User: How can a nanobody grip a site where greasy side chains sit among charged groups and exposed backbone, which are costly to bury without partners? The target is an anti-sigma factor antagonist from Nocardiopsaceae.

Target: MTVLDTEQDQFVCDGITVVELGGEIDIATAEEAFTRITAAAADGCVVVDLSAVEFIDASGVNALVRALRFATGARHHLLLACPPRQLTRILDVLALGAVLPTHPDVSAARSAHDGSGHGAPR

Starting nanobody: ELQLVESGGGLVQAGGSLTVSCAASGFTFSRYLVGWSRQAPGKERELVAYIFIGGYILYEDTVKGRFTISRDNAKNTLYLQMNSLKPEDTAMYYCARLDNGRSGPVYWGQGTQVTVSG

Backbone model:
């Protein structure tokens, strides 16, 4: 019996849920955002639509990283769409782009997810 | 006046250990997302370890298990304990603070050089 399976076969995606966030994501609101994202990520892959987000700070980035870890543990992907300028600047400065990839819109995020070769049980 | 001053860098043999420190003035570490990034010659700056608000710690994959970030709030000092050092850990190590408000994104220190030989 082989104990070592490849990491590429660990994800299971039957569909994508879009979670829309808006307004300001800061210390007062970040935990609610985390809860909404992880509720969806428990059941499948998630695109977080940030198009209505007007402001996000380090508390918001923290919530997104925590949500990614949750989704990965549930064997689901988490993708970001429509990042506000401030989020993009924080991700660039921290070099977190590989950990939290962003996409210009929801359609692009869906296409990137589909092109990653997911699909169990195929 | 806001300052981040790194220290403790130096030359160390592969397999060795080193701790770098970052002393802060002008603000309190515990209220900010803070951490360490590094830049090797010819490469882009990359995340090493960050302490997020609420205490979550993120490590870059290749340092996980070898490096430990910590914070001493009484001394307003951030630490990076580096064990099992490899030549590829050679870089300038920068302390960073992320802004929680609408003003600029990040304040960087001047850096401390870590060189791993062998």
């Amino acid at each position: 019996m082989t104990v070592l399976d490849t990491e590429q076969d660990q994800f299971v995606c039957d569909g994508i849920t879009v979670v829309e966030l808006g307004g300001e994501i800061d210390i007062a609101t970040a935990e609610e955002a985390f809860t909404r994202i992880t509720a969806a990520a428990a059941d499948g892959c998630v695109v977080v639509d940030l198009s209505a987000v007007e402001f996000i700070d380090a508390s918001g980035v923290n919530a997104l990283v925590r949500a990614l870890r949750f989704a990965t543990g549930a064997r689901h992907h988490l993708l970001l769409a429509c990042p506000p300028r401030q989020l993009t600047r924080i991700l660039d400065v921290l070099a977190l782009g590989a950990v939290l990839p962003t996409h210009p819109d929801v359609s692009a995020a869906r296409s990137a997810h589909d092109g990653s070769g997911h699909g169990a049980p195929r | 006046e806001l300052q981040l001053v790194e220290s403790g860098g130096g030359l160390v043999q592969a397999g060795g250990s080193l701790t770098v420190s970052c002393a802060a003035s002008g603000f309190t570490f515990s209220r900010y997302l803070v951490g360490w990034s590094r830049q090797a010659p010819g490469k882009e700056r990359e995340l090493v370890a960050y302490i997020f608000i609420g205490g979550y710690i993120l490590y870059e994959d290749t340092v996980k298990g070898r490096f430990t970030i910590s914070r001493d709030n009484a001394k307003n000092t951030l630490y990076l304990q580096m064990n099992s050092l490899k030549p590829e850990d050679t870089a300038m190590y920068y302390c960073a603070r992320l802004d929680n408000g609408r003003s600029g994104p990040v304040y960087w220190g001047q850096g401390t050089q870590v060189t791993v030989s062998g």

Model: It has to match both shape and polarity. Every structure and binding outcome here is computed, not measured. Numbering runs sequentially along each chain.

User: What about asparagine in place of the binder's Leu98, with arginine in place of Gly101?

Model: In the CDR3 loop, Leu98 rests against target Ala58 and Leu94, while Gly101 grazes Phe55 and Gln86. Computed binding goes down, and no reliable pose emerges. Lost hydrophobic contact or added bulk could be responsible.

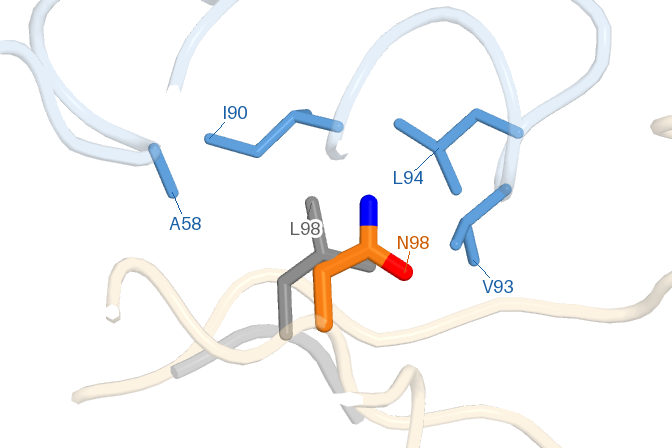
Asparagine (orange) in place of Leu98 (gray), overlaid on the earlier pose near target Ala58 and Leu94 (blue). Here and below, any dashes link polar atoms that lie close in one sampled model; the text follows the consensus of the predictions, so the two can differ.

User: Valine in place of Tyr32?

Model: This CDR1 tyrosine has no consistent target contact. Computed binding goes up sharply, making this the working design. Valine makes no steady contact either, so the effect is probably indirect. Binder Tyr50 gains a hydrogen bond to target Leu94's backbone, and binder Ile53 settles against Ala58 and Asn62, though some other packing is lost.

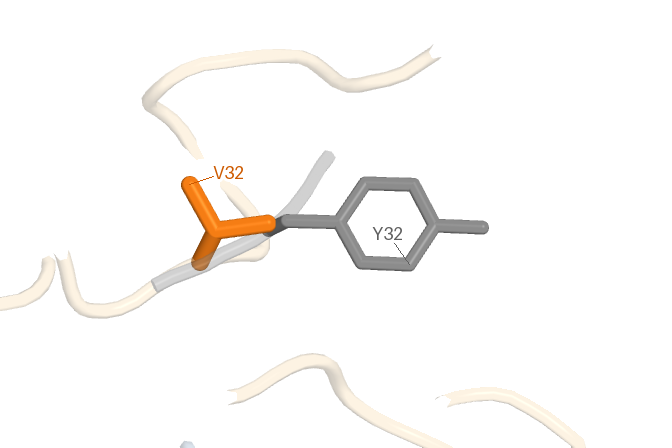
Valine in place of Tyr32, with no target residue nearby.

User: Tryptophan in place of Phe52, and serine in place of Leu58?

Model: These CDR2 residues touch target Val65 and Val99, respectively. The pair is predicted to weaken binding greatly. With no dependable pose, crowding and lost hydrophobic contact are only guesses.

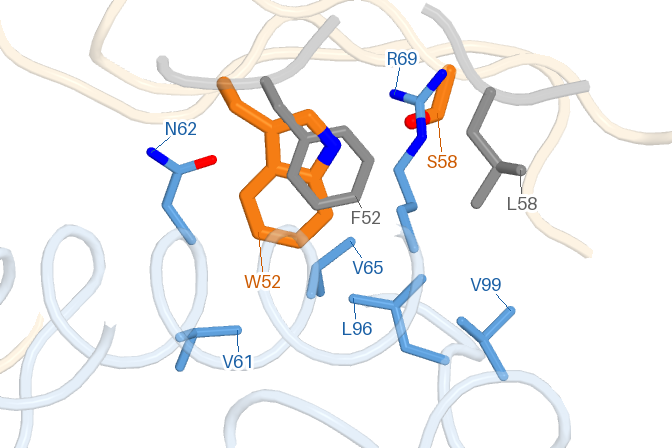
Tryptophan in place of Phe52 and serine in place of Leu58, near target Val65 and Val99.

User: Lysine in place of Tyr56, and glutamine in place of Asn100?

Model: Tyr56 in CDR2 lies against target Arg69. Asn100 in CDR3 touches target Asp57 and hydrogen-bonds to Ser59 and the backbone of Ala58 and Ser59. Computed binding goes down steeply, leaving the pose uncertain. Lysine may repel Arg69, or glutamine may overreach.

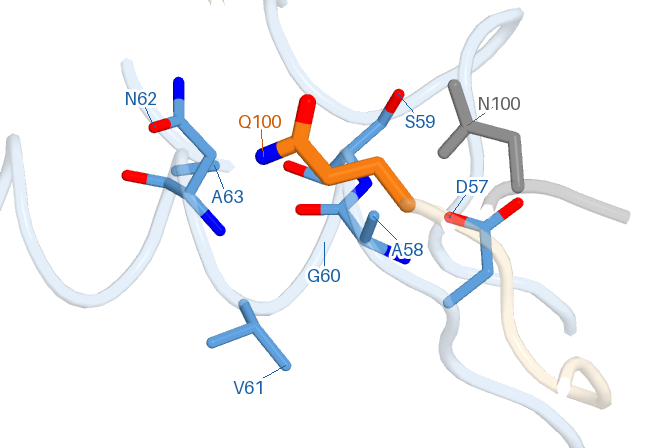
Glutamine in place of Asn100, overlaid on the earlier pose near target Asp57 and Ser59.

User: Leucine in place of Gly104?

Model: This CDR3 glycine has no steady partner. The substitution is predicted to be very harmful. Leucine reaches target Phe55, Asp57, Gln86 and Ile90, and its backbone bonds to Arg89, but binder Asp99 loses its backbone hydrogen bond with Ala58. The new contacts may displace the loop.

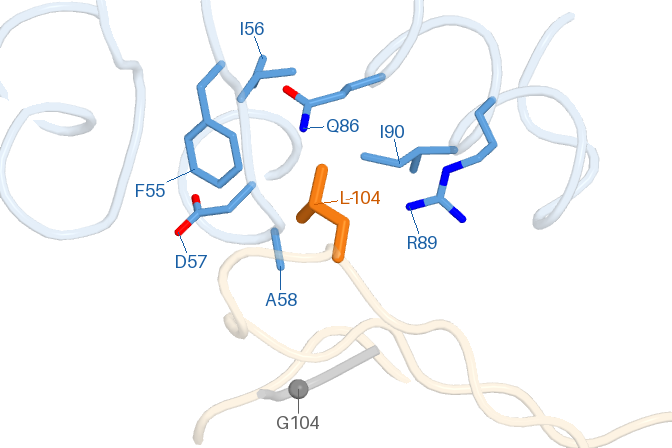
Leucine in place of Gly104 near target Phe55 and Ile90, with the earlier binder overlaid on the new pose.

User: Tryptophan in place of Phe52, now with serine in place of Asn100?

Model: Phe52 covers target Val65, and Asn100 bonds to target Ala58 and Ser59. This variant is expected to be a much weaker binder. It cannot be placed reliably. Both tryptophan variants fare badly, suggesting excess bulk, though neither isolates it.

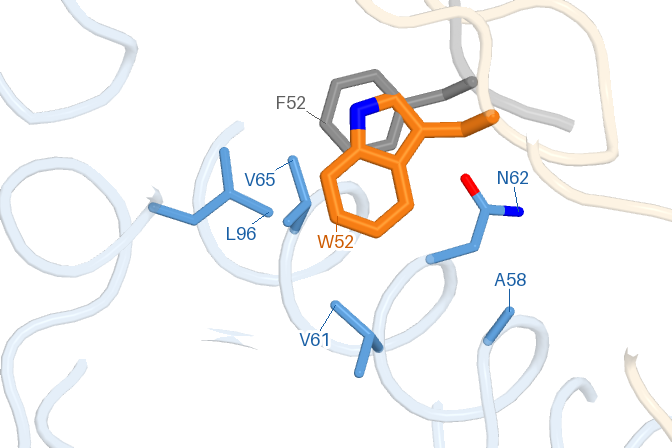
Tryptophan in place of Phe52, near target Asn62 and Val65.

User: Methionine in place of Val34, and tyrosine in place of Arg102?

Model: Val34 in CDR1 lacks steady target contact; Arg102 in CDR3 forms a salt bridge with target Glu24 and touches Phe55. The pair is predicted to impair binding severely. No clear pose results, but a lost charge pair or disturbed core is plausible.

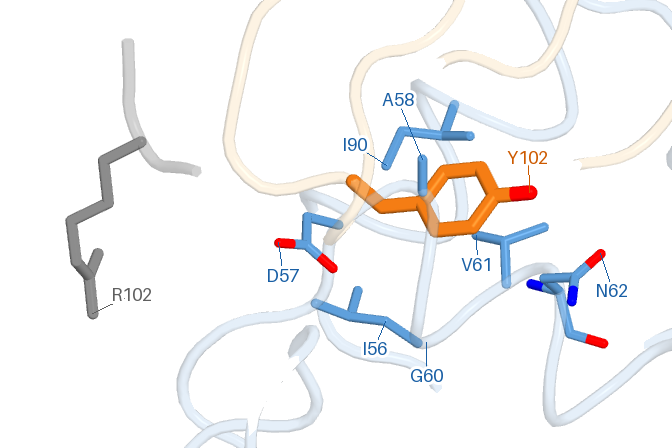
Tyrosine in place of Arg102, overlaid on the earlier pose near target Asp57 and Val61.

User: Glycine in place of Leu98, and methionine in place of Asn100?

Model: Leu98 nestles among target Ala58, Val61, Ile90 and Leu94, while Asn100 bonds to Ala58 and Ser59. Computed binding goes down heavily, without a trustworthy pose. The pair probably sacrifices both packing and hydrogen bonds.

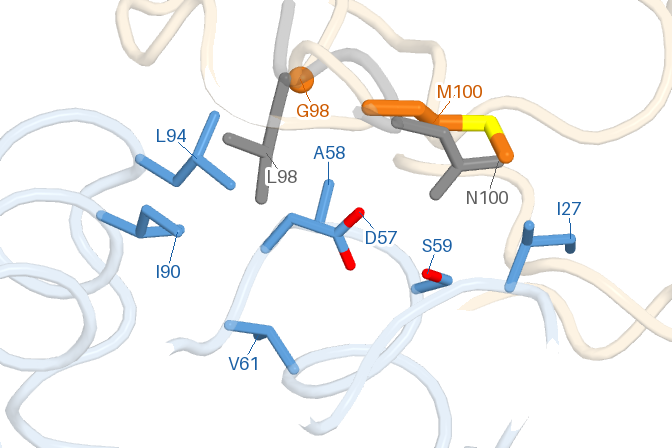
Glycine in place of Leu98 and methionine in place of Asn100, near target Ser59 and Leu94.

User: Proline in place of Phe52, and isoleucine in place of Leu58?

Model: The originals meet target Val65 and Val99. This variant is expected to be a far weaker binder. Its pose is unresolved; proline may distort CDR2, though isoleucine could contribute.

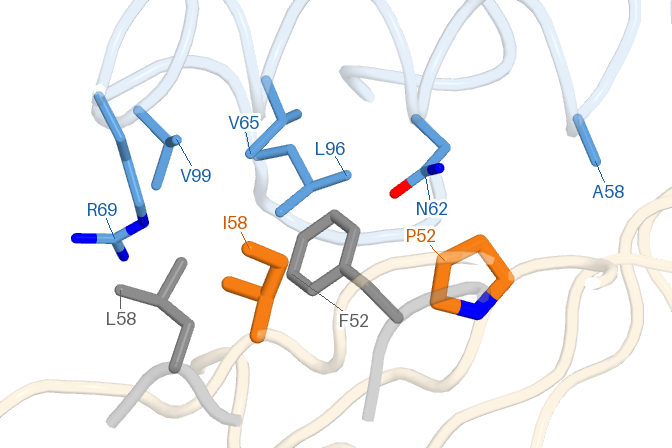
Proline in place of Phe52 and isoleucine in place of Leu58, near target Val65 and Val99.

User: Valine in place of Arg31, and serine in place of Asn100?

Model: Arg31 in CDR1 has no regular partner; Asn100 engages target Asp57, Ala58 and Ser59. The pair is predicted to improve binding, and both join the working design. Valine brushes Ala58, while serine keeps only the bonds to Ser59. A small polar residue apparently suffices, but neither substitution earns separate credit.

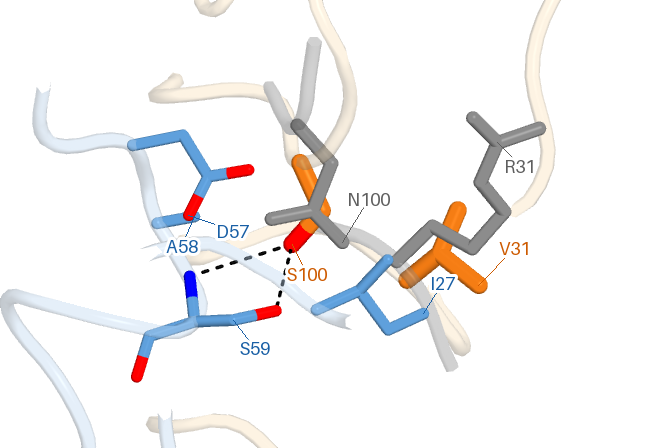
Valine in place of Arg31 and serine in place of Asn100, near target Ala58 and Ser59.

User: Alanine in place of Asp99, and glycine in place of Ser103?

Model: Within CDR3, Asp99 bonds backbone to backbone with target Ala58, and Ser103 has no lasting contact. Computed binding goes down. The bond survives and glycine adds no contact, so the contacts leave this unexplained.

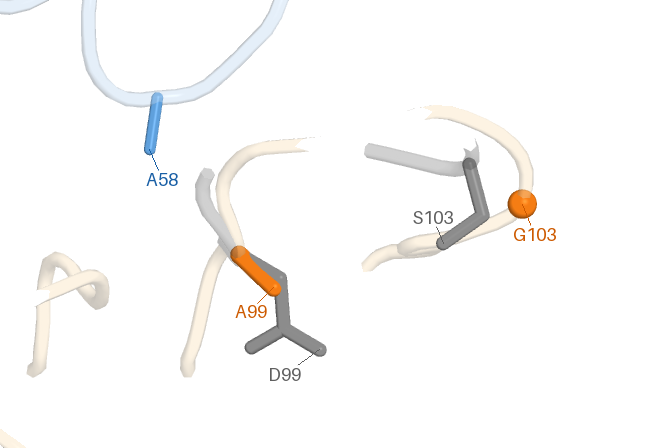
Alanine in place of Asp99 and glycine in place of Ser103, with target Ala58.

User: Methionine in place of Asp99?

Model: Asp99 supplies that same backbone bond. Methionine is predicted to weaken binding markedly. It only skims target Ala58, the binder shifts, and binder Arg45 and Ile53 lose hydrogen bonds. Aspartate may help shape the loop.

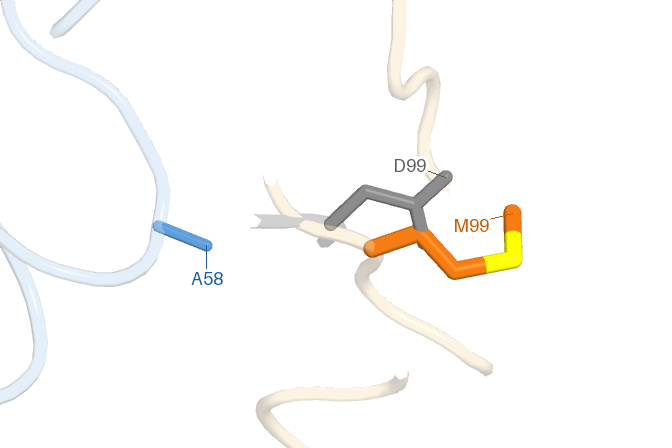
Methionine in place of Asp99, beside target Ala58.

User: Alanine in place of Asp99, alone?

Model: Again the original contact is with target Ala58. The substitution is predicted to be harmful. The backbone bond persists, although binder Ile53 stops packing against target Asn62, suggesting an indirect role for aspartate's side chain.

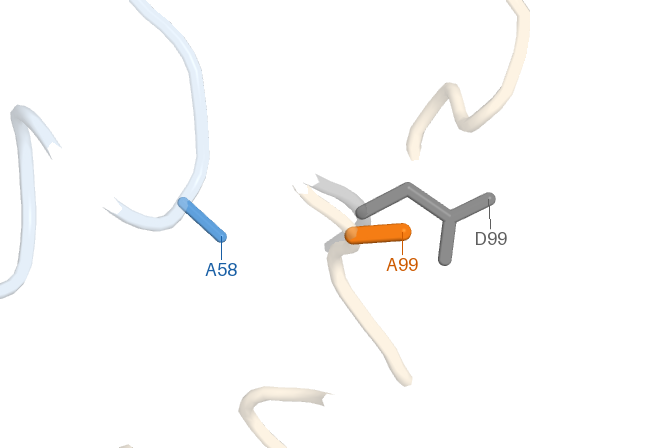
Alanine in place of Asp99, beside target Ala58.

User: Glycine in place of Ser103, and leucine in place of Gly104?

Model: Neither original consistently touches the target. Computed binding goes down sharply. Leucine reaches target Ile90, while binder Val106 loses target Leu94, perhaps because the loop rearranges.

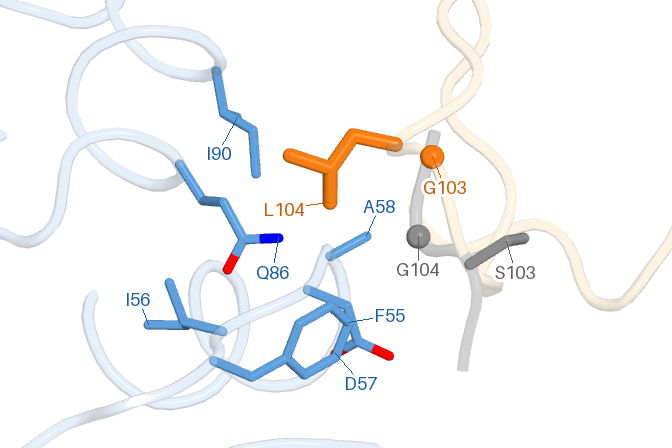
Glycine in place of Ser103 and leucine in place of Gly104, near target Ile90.

User: Just leucine in place of Gly104, on this working design?

Model: Gly104 still lacks a stable contact. The substitution is predicted to impair binding, less than when paired with Gly103. Leucine finds no steady partner, so the contacts offer no explanation.

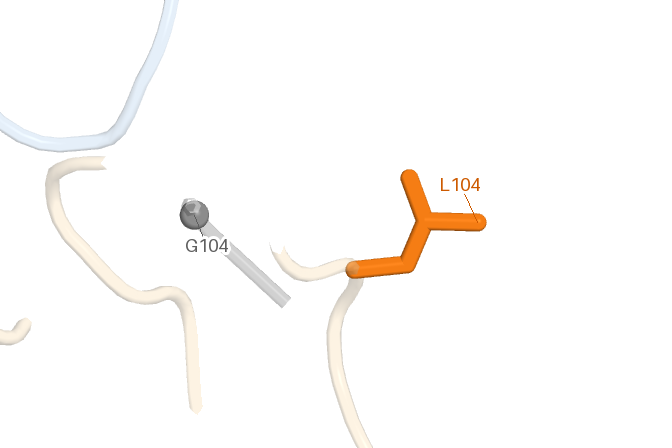
Leucine in place of Gly104, with the earlier binder overlaid on the new pose and no target residue nearby.

User: Phenylalanine in place of Tyr56, and tryptophan in place of Val106?

Model: Tyr56 touches target Val65 and Arg69; Val106 in CDR3 touches Val93 and Leu94. Computed binding goes down. Phenylalanine keeps its partners, and tryptophan meets target Arg89, Ile90 and Val93. Either the missing hydroxyl or the bulky ring could be the cost.

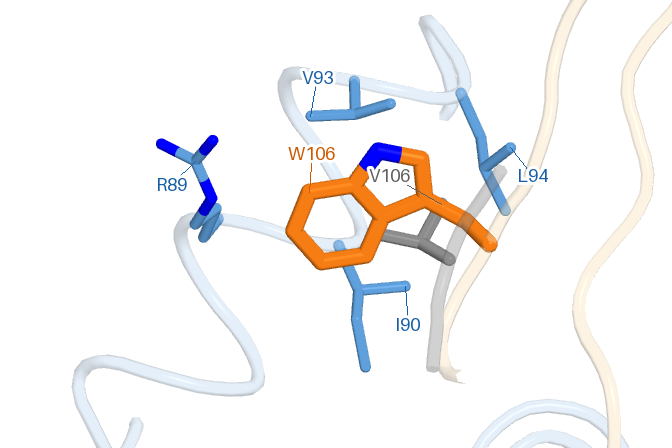
Tryptophan in place of Val106, near target Arg89, Ile90 and Val93.

User: Phenylalanine in place of Tyr50, and arginine in place of Leu98?

Model: Tyr50 in CDR2 lies against target Leu94 and Leu96 and hydrogen-bonds to Leu94's backbone. Leu98 sits among target Asp57, Ala58, Val61, Ile90 and Leu94. This variant is expected to be a much weaker binder, and its placement is uncertain. Phenylalanine has no hydroxyl for the bond, and arginine would bring charge into a largely nonpolar patch; either could be responsible.

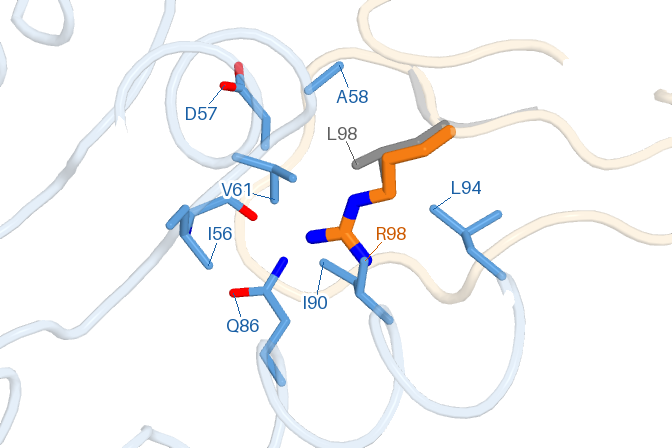
Arginine in place of Leu98, overlaid on the earlier pose near target Val61, Ile90 and Leu94.

User: Leucine in place of both Gly104 and Val106?

Model: Only Val106 has steady partners, target Val93 and Leu94. The pair is predicted to strengthen binding, and both are kept. Leu106 lies against target Arg89, Ile90 and Val93, while Leu104 stays unengaged. Since Leu104 alone is unfavorable, the gain points to Leu106, which may fit this helix better than valine.

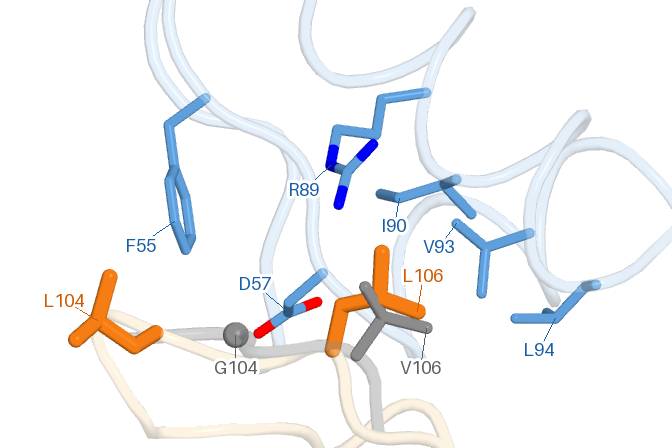
Leucine in place of both Gly104 and Val106, near target Arg89, Ile90 and Val93.

User: Glutamate in place of Ile53?

Model: Ile53 in CDR2 rests against target Ala58 and Asn62, and its backbone hydrogen-bonds to Asn62. Computed binding goes down steeply. Glutamate only grazes Asn62, and the binder shifts, gaining some contacts and losing others. A charged side chain is probably too costly to bury where isoleucine sits.

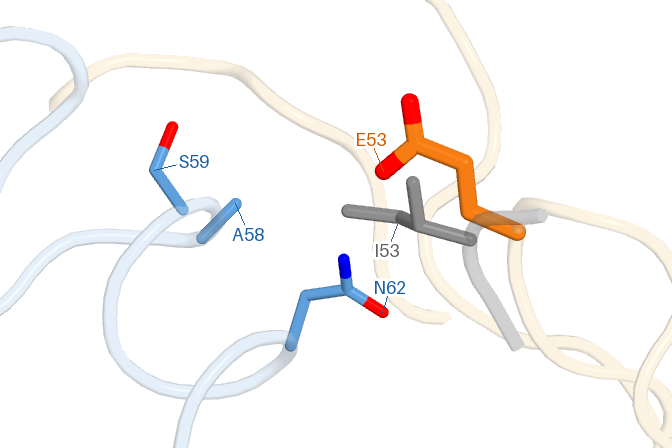
Glutamate in place of Ile53, near target Ala58, Ser59 and Asn62.

User: Which design comes out best overall?

Model: It has valine in place of Arg31 and Tyr32, serine in place of Asn100, and leucine in place of Gly104 and Val106. It is expected to be a far stronger binder than the starting nanobody, and its interface is predicted with confidence.

Final nanobody: ELQLVESGGGLVQAGGSLTVSCAASGFTFSVVLVGWSRQAPGKERELVAYIFIGGYILYEDTVKGRFTISRDNAKNTLYLQMNSLKPEDTAMYYCARLDSGRSLPLYWGQGTQVTVSG

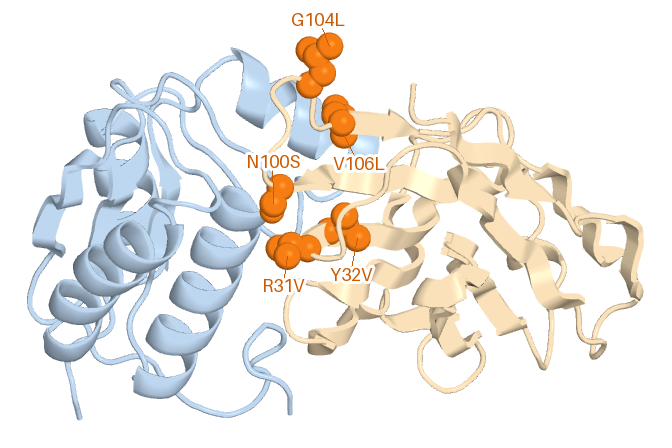
The final complex, with the target in pale blue, the binder in pale orange and the substituted side chains as orange spheres.

User: What does this target want from a binder?

Model: The predictions favor medium-sized hydrophobic side chains against the target's helices: binder Leu98 on Ala58, Val61 and Ile90, binder Leu106 on Arg89, Ile90 and Val93, and binder Ile53 on Ala58 and Asn62. The binder's aromatic Tyr50, Phe52 and Tyr56 extend that surface over target Leu94, Leu96, Val65 and Arg69.

They also favor partners for the target's exposed backbone. Binder Arg45 bonds to target Val93, Tyr50 to Leu94, Asp99 to Ala58, and a small polar residue at position 100 to Ser59. Valine at 32 and aspartate's side chain at 99 seem to help indirectly.

The predictions disfavor glutamate at 53, alanine or methionine at 99, and leucine at 104 without leucine at 106. Variants that replace Leu98 or Phe52, or lengthen residue 100, also fare poorly, though each carries another substitution that could share the blame.